A glutamate sat in the middle of a helical surface on the target, a Mor transcription activator domain-containing protein from Flavobierium's namesake genus, Flavobacterium. Hydrophobic and charged side chains surrounded it, and the starting binder, a nanobody (VHH), reached toward it with its CDR loops. Every structure and binding effect described here was computed, and none was measured.

Target sequence: MNRYELLKKNKSITFQFVKNGILSYIILRDIEIFESYNSIEDNITKELKYIILAEQYELSVKRIEQIIYNMQSVIT

Starting nanobody: QLQLVESGGGLVQAGGSMRLSCAASGTDFPSTWGWHRQAPGKQRELVAKIYIAGSTYDDSVKGRFTISRDNTKNTVYLQMNSLKVEDTAVYYCAASELGDPDTLYWGQGTQVTVSS

Residues are numbered sequentially along each chain, without an antibody numbering scheme. The glutamate was target E32, which hydrogen-bonded with binder T32 and I52 and lay against S31 and L98. Nearby, binder F29 and L98 shared a hydrophobic patch around target F15 and L28.

Round 1 tried Y51->G/G99->F. Binder Y51, in CDR2, rested against target Q56 and Y57, while G99, in CDR3, made a backbone hydrogen bond to target E35. The predicted call on the pair: better. G51 only grazed target E32, but F99 kept the backbone bond and settled among target Y4, L7, K8, K11, F15 and I31. Burying a ring among hydrophobic groups and lysine carbon chains probably outweighed the lost tyrosine contacts, though neither substitution was tested alone. Binder S31 also gained a hydrogen bond to target E32. Both substitutions were carried forward.

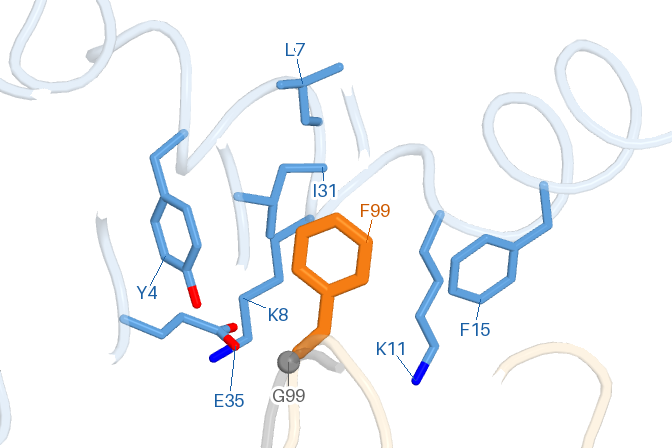
G99->F, with the old residue in gray, the new side chain in orange and target Y4, L7, K8, K11, F15, I31 and E35 in blue. Here and below, any dashes link polar atoms that lie close in one sampled model; the discussion ignores those that don't recur across predictions.

Round 2 made A53->G in CDR2, removing a methyl group that touched target R29 and Y57. For binding to the target, the substitution was predicted to be neutral. The glycine only skimmed target R29, E32 and Y57, which suggested that the methyl's contacts brought little net benefit in this setting. The best design so far kept its alanine.

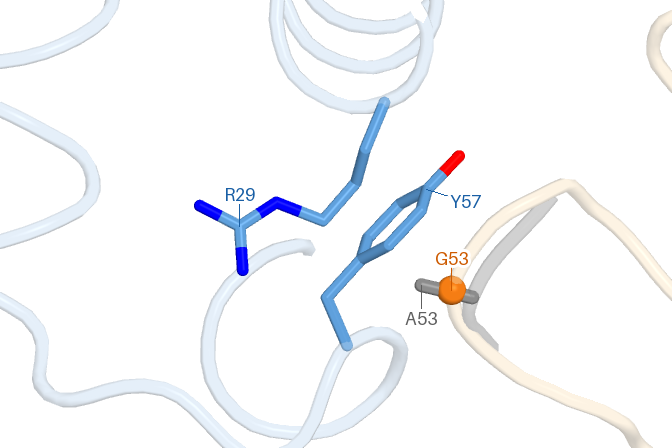
A53->G beside target R29 and Y57.

Round 3 tested D28->E in CDR1, where the aspartate formed a salt bridge with target K19. With this substitution, the target was expected to find the binder an essentially unchanged partner. The longer glutamate paired with target K11 instead, apparently exchanging one salt bridge for another of similar worth. D28 stayed.

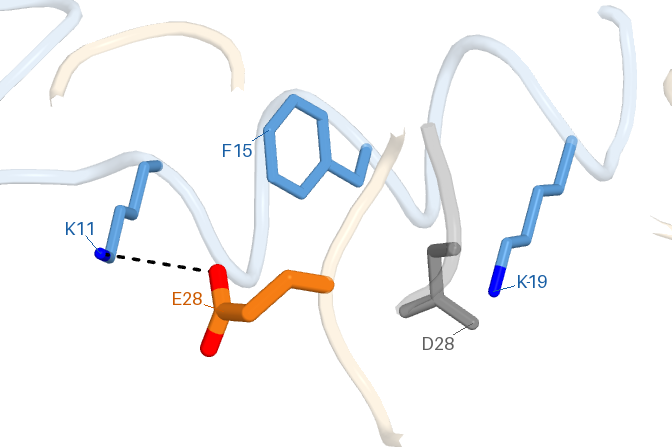
D28->E with target K11, F15 and K19.

Round 4 combined I52->V/L98->E. Binder I52, in CDR2, lay against target L28, R29 and E32, with a backbone hydrogen bond to E32. L98, in CDR3, contacted target F15, L28, I31 and E32. The computed call: far worse. The variant could not be placed reliably on the target. A carboxylate facing hydrophobic residues and another glutamate was a plausible cause, but shortening the isoleucine might also have mattered. Neither substitution was kept.

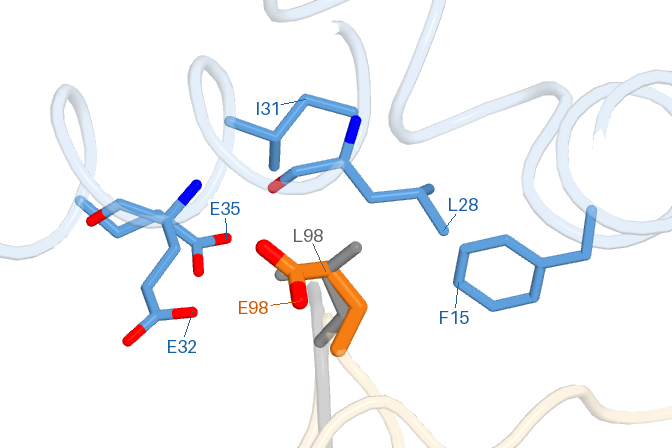
L98->E with target F15, L28, I31, E32 and E35.

Round 5 introduced A53->D, replacing the alanine that touched target R29 and Y57. For predicted binding, this was detrimental. The aspartate still met target R29, but it formed no salt bridge and lost the Y57 contact. Elsewhere, binder T32 gained a backbone hydrogen bond to target E32, and I52 reached target Y25. Those gains may have failed to repay the cost of drawing a charged group partly out of water. The substitution was dropped.

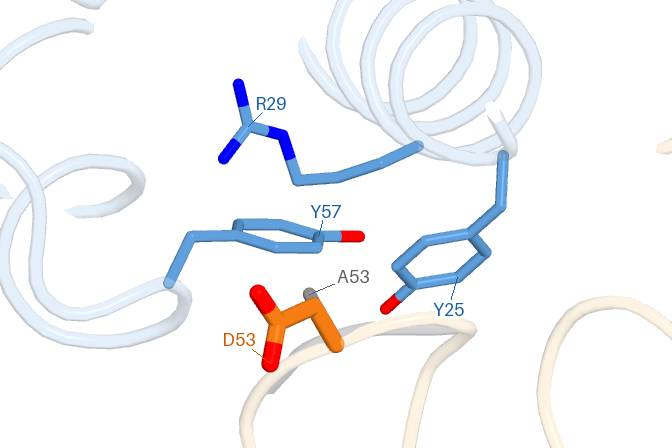
A53->D near target Y25, R29 and Y57.

Round 6 tried F99->W, enlarging the ring that sat among target Y4, L7, K8, K11, F15 and I31. With tryptophan engineered in, the target was predicted to find the binder a far looser partner. No dependable binding geometry emerged, so there were no new contacts to read. Tryptophan preserved aromatic character, but its fused rings may have been too large for the pocket. F99 was retained.

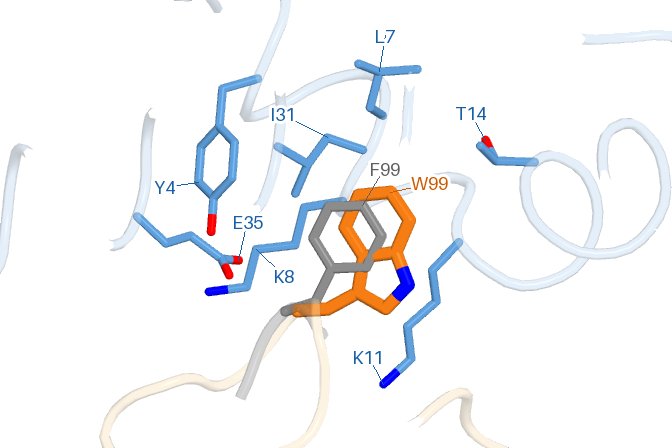
F99->W with target Y4, L7, K8, K11, T14, I31 and E35.

Round 7 made F99->I at the same CDR3 position, where phenylalanine filled the pocket and its backbone bonded to target E35. The modelled call: far worse. Again the complex had no trustworthy arrangement. Isoleucine is hydrophobic but shorter and branched near the backbone, so the result suggested that shape mattered as well as greasiness. The best design so far was unchanged.

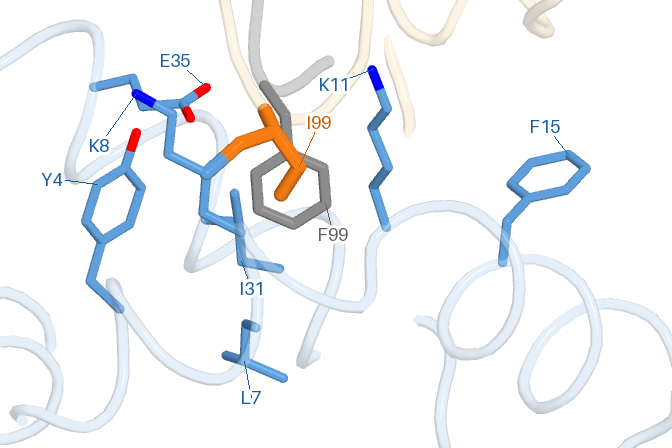
F99->I with target Y4, L7, K8, K11, F15, I31 and E35.

Round 8 tested T32->I in CDR1, where the threonine hydrogen-bonded to target E32. For binding to the target, the substitution was computed to be beneficial. Isoleucine gave up that bond and pressed against the same glutamate. A hydrogen bond near solvent often earns little because water can supply an equivalent, and glutamate has methylene groups that a nonpolar neighbor can cover. That trade probably favored I32, which joined the best design so far.

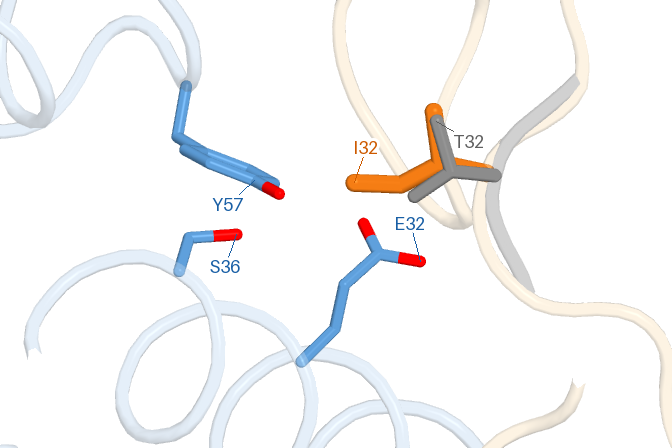
T32->I beside target E32, S36 and Y57.

Round 9 paired F29->Y/K49->A. Binder F29, in CDR1, leaned on target F15 and L28, while K49, in CDR2, only brushed target Q56. The target was expected to find this variant a looser partner. Y29 kept the ring's contacts and added packing and a hydrogen bond with target Y25, A49 had no lasting contact, and binder D28 gained a salt bridge to target K11. The contacts did not explain the decline, and it could not be assigned to either substitution. Both were discarded.

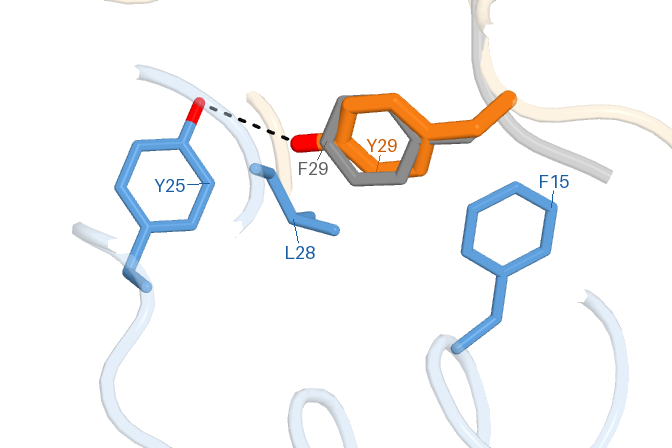
F29->Y with target F15, Y25 and L28.

Round 10 introduced T56->I in CDR2, where the threonine lay against target Q56. The predicted call: no real difference. Isoleucine met the same residue, while binder F29 picked up target V18 and I32 gained a backbone hydrogen bond to target E32. Position 56 seemed indifferent to which of these branched side chains it carried, and threonine stayed.

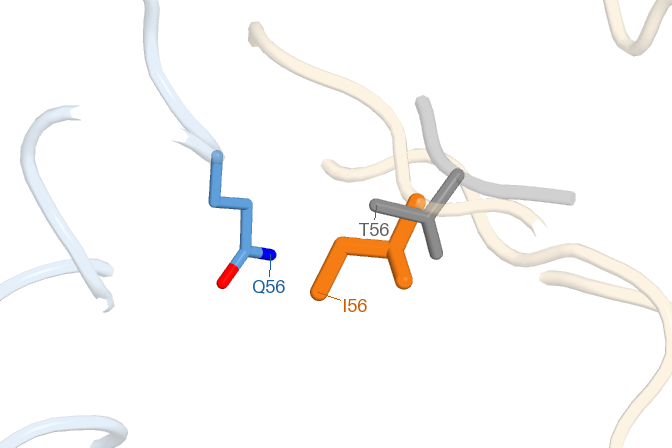
T56->I next to target Q56.

Round 11 returned to A53->G, now in the design carrying I32, where the alanine touched target R29. For modelled binding, the substitution was beneficial. Glycine again made only glancing contact with target R29, E32 and Y57, and binder framework residue N71 came against target Y25. Removing the methyl may have let the loop settle differently. The same substitution had been neutral in round 2, before T32->I, so its value apparently depended on its surroundings. G53 was carried forward.

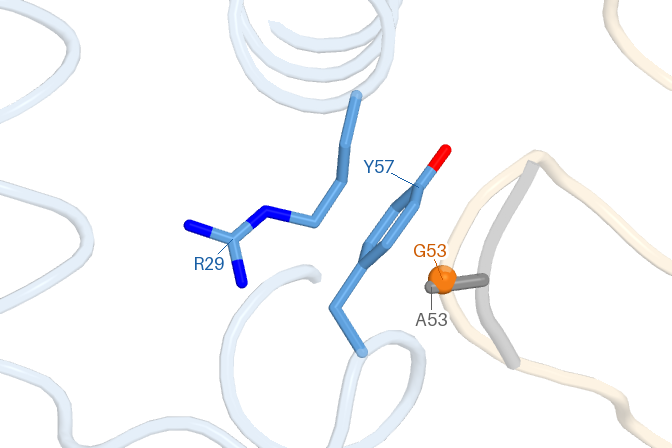
A53->G with target R29 and Y57.

Round 12 reversed a CDR3 charge with D100->K, at an aspartate that scarcely reached target E35. The target was predicted to find the binder much the same partner. Lysine was just as marginal to E35, probably too loosely engaged for the opposite charges to help. D100 remained.

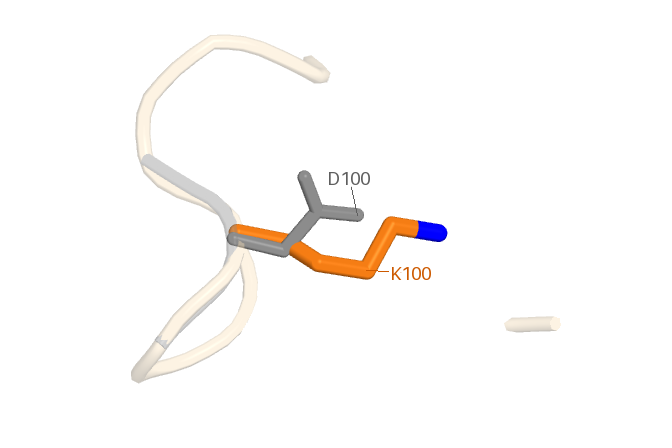
D100->K, with no target residue close enough to be drawn.

Round 13 tried F99->K, replacing the ring surrounded by target Y4, L7, K8, K11, F15 and I31. The computed call: far worse. The prediction did not settle on a reliable complex. Lysine lacked the flat ring and would have brought a positive charge near target K8 and K11, and either feature could have been costly. It was not adopted.

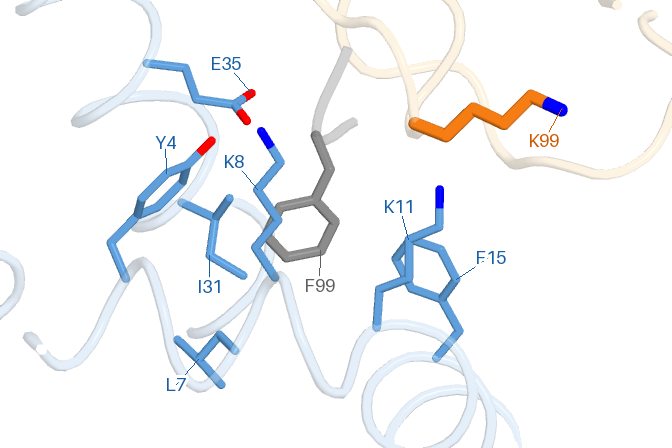
F99->K laid onto the earlier design's pose, with target Y4, L7, K8, K11, F15, I31 and E35.

Round 14 made G53->K, where the glycine lightly touched target R29, E32 and Y57. For binding to the target, this was predicted to be detrimental. The lysine merely grazed target Q56 and Y57 and found no salt bridge. Since aspartate had also fared worse here, the position seemed to prefer a small, uncharged residue over either charge. G53 was kept.

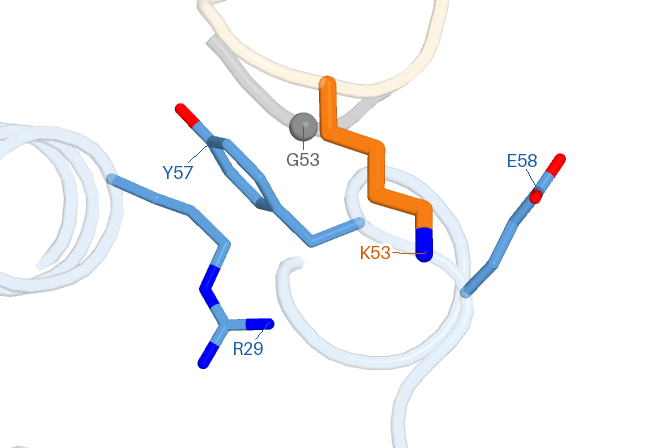
G53->K near target R29, Y57 and E58.

Round 15 tested F99->Q, at the phenylalanine lodged beside target F15 and I31. With glutamine engineered in, the target was expected to find the binder a much looser partner. No credible placement was obtained. Glutamine carries no charge, so repulsion alone could not account for the losses at this position. A flexible, polar amide was probably a poor replacement for a buried ring. F99 stayed.

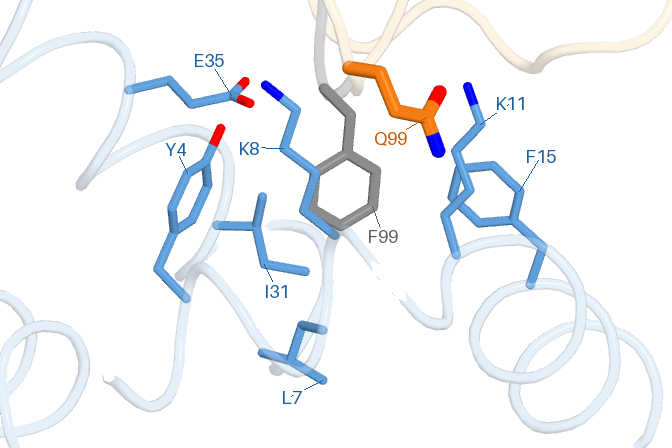
F99->Q superimposed on the earlier design's pose, with target Y4, L7, K8, K11, F15, I31 and E35.

Round 16 introduced D28->N. In the best design so far, this aspartate rested on target F15 and formed a salt bridge with K19. The modelled call: about the same. Asparagine lost the bridge and only brushed target K11 and F15. Together with round 3, this suggested that the ion pair contributed little, as is common on protein surfaces. D28 was left in place.

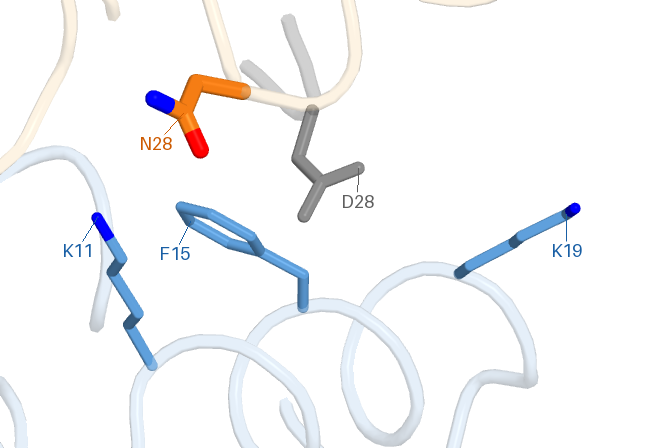
D28->N with target K11, F15 and K19.

Round 17 combined F99->D/D100->R. Binder F99 occupied its pocket and bonded through its backbone to target E35, which D100 hardly reached. For predicted binding, the pair was severely detrimental. The resulting complex was too uncertain to interpret. Because lysine had been tolerated at position 100, a carboxylate in the hydrophobic pocket was the likelier cause, although this round did not separate the two. Neither was carried forward.

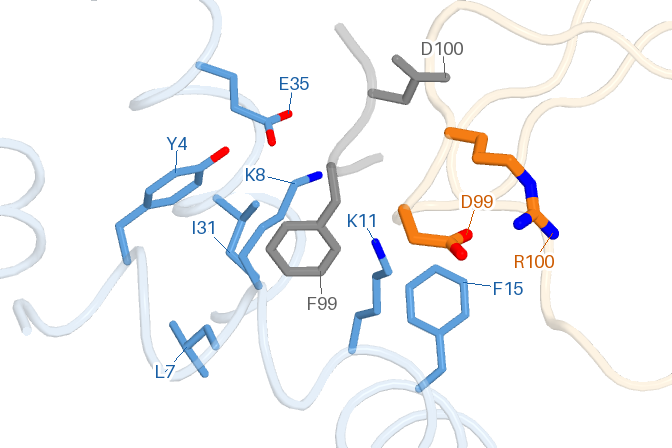
F99->D/D100->R with target Y4, L7, K8, K11, F15, I31 and E35.

Round 18 tried F29->M/F99->H. Binder F29 covered target F15, Y25 and L28, and F99 filled the neighboring pocket, which F15 also lined. The target was predicted to find this variant a far looser partner. Its position on the target could not be established. Histidine's smaller, more polar ring may have filled the pocket poorly, but the loss of the ring at position 29 could have contributed. Both phenylalanines were retained.

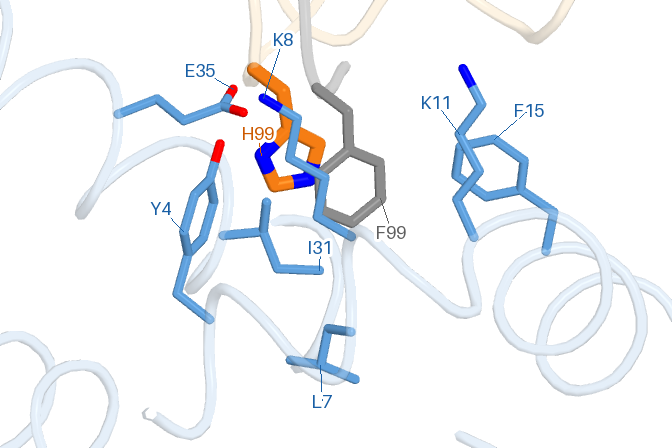
F99->H laid onto the earlier design's pose, with target Y4, L7, K8, K11, F15, I31 and E35.

Round 19 made F99->S, at the residue contacting target Y4, L7, K8, K11, F15 and I31. The computed call: far worse. No well-defined complex resulted. Serine's short, polar side chain would presumably have left most of the pocket empty, and the substitution was set aside.

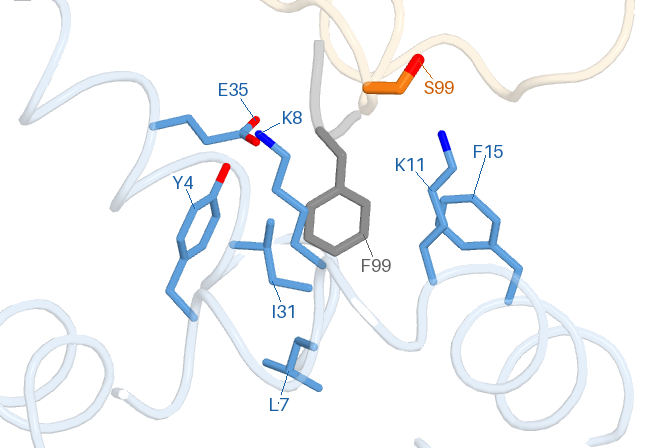
F99->S overlaid on the earlier design's pose, with target Y4, L7, K8, K11, F15, I31 and E35.

The best design overall came from round 11 and carried T32->I/Y51->G/A53->G/G99->F. It was predicted to bind far better than the starting nanobody, and its interface was modelled with confidence.

Final nanobody: QLQLVESGGGLVQAGGSMRLSCAASGTDFPSIWGWHRQAPGKQRELVAKIGIGGSTYDDSVKGRFTISRDNTKNTVYLQMNSLKVEDTAVYYCAASELFDPDTLYWGQGTQVTVSS

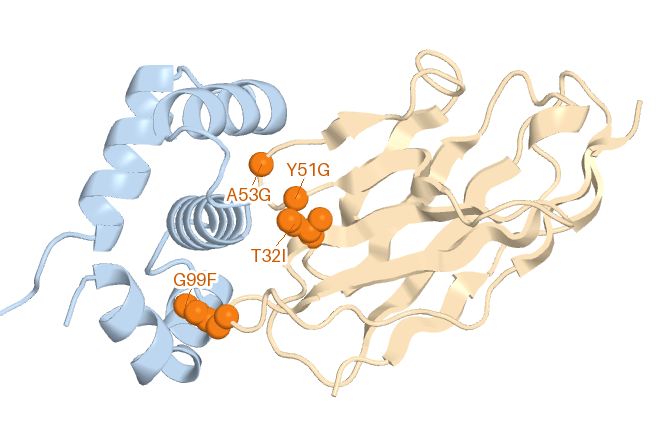
The whole final complex, with the target in pale blue, the binder in pale orange and the side chains that differ from the start as orange spheres.

Above all, the predictions favored phenylalanine at binder position 99, seated among target Y4, L7, K8, K11, F15 and I31, with a backbone hydrogen bond to E35. Binder F29, I52 and L98 extended the hydrophobic contact across target F15, Y25, L28 and I31. Variants that altered them fared worse, although each was changed only as part of a pair. At target E32, the preferred arrangement combined hydrogen bonds from binder S31 and the I52 backbone with nonpolar cover from I32. Position 53 suited a small, uncharged residue, preferably glycine once I32 was present. Glycine at 51 was compatible with this interface, though its own effect was never isolated, and positions 28, 56 and 100 tolerated the single substitutions tried.

The predictions argued against a charged side chain at 53 and, less certainly, an acid at 98. Most strongly, they argued against replacing F99, since every variant that did so, whether with a larger ring, an aliphatic chain, a polar group or a charge, was predicted to bind far worse.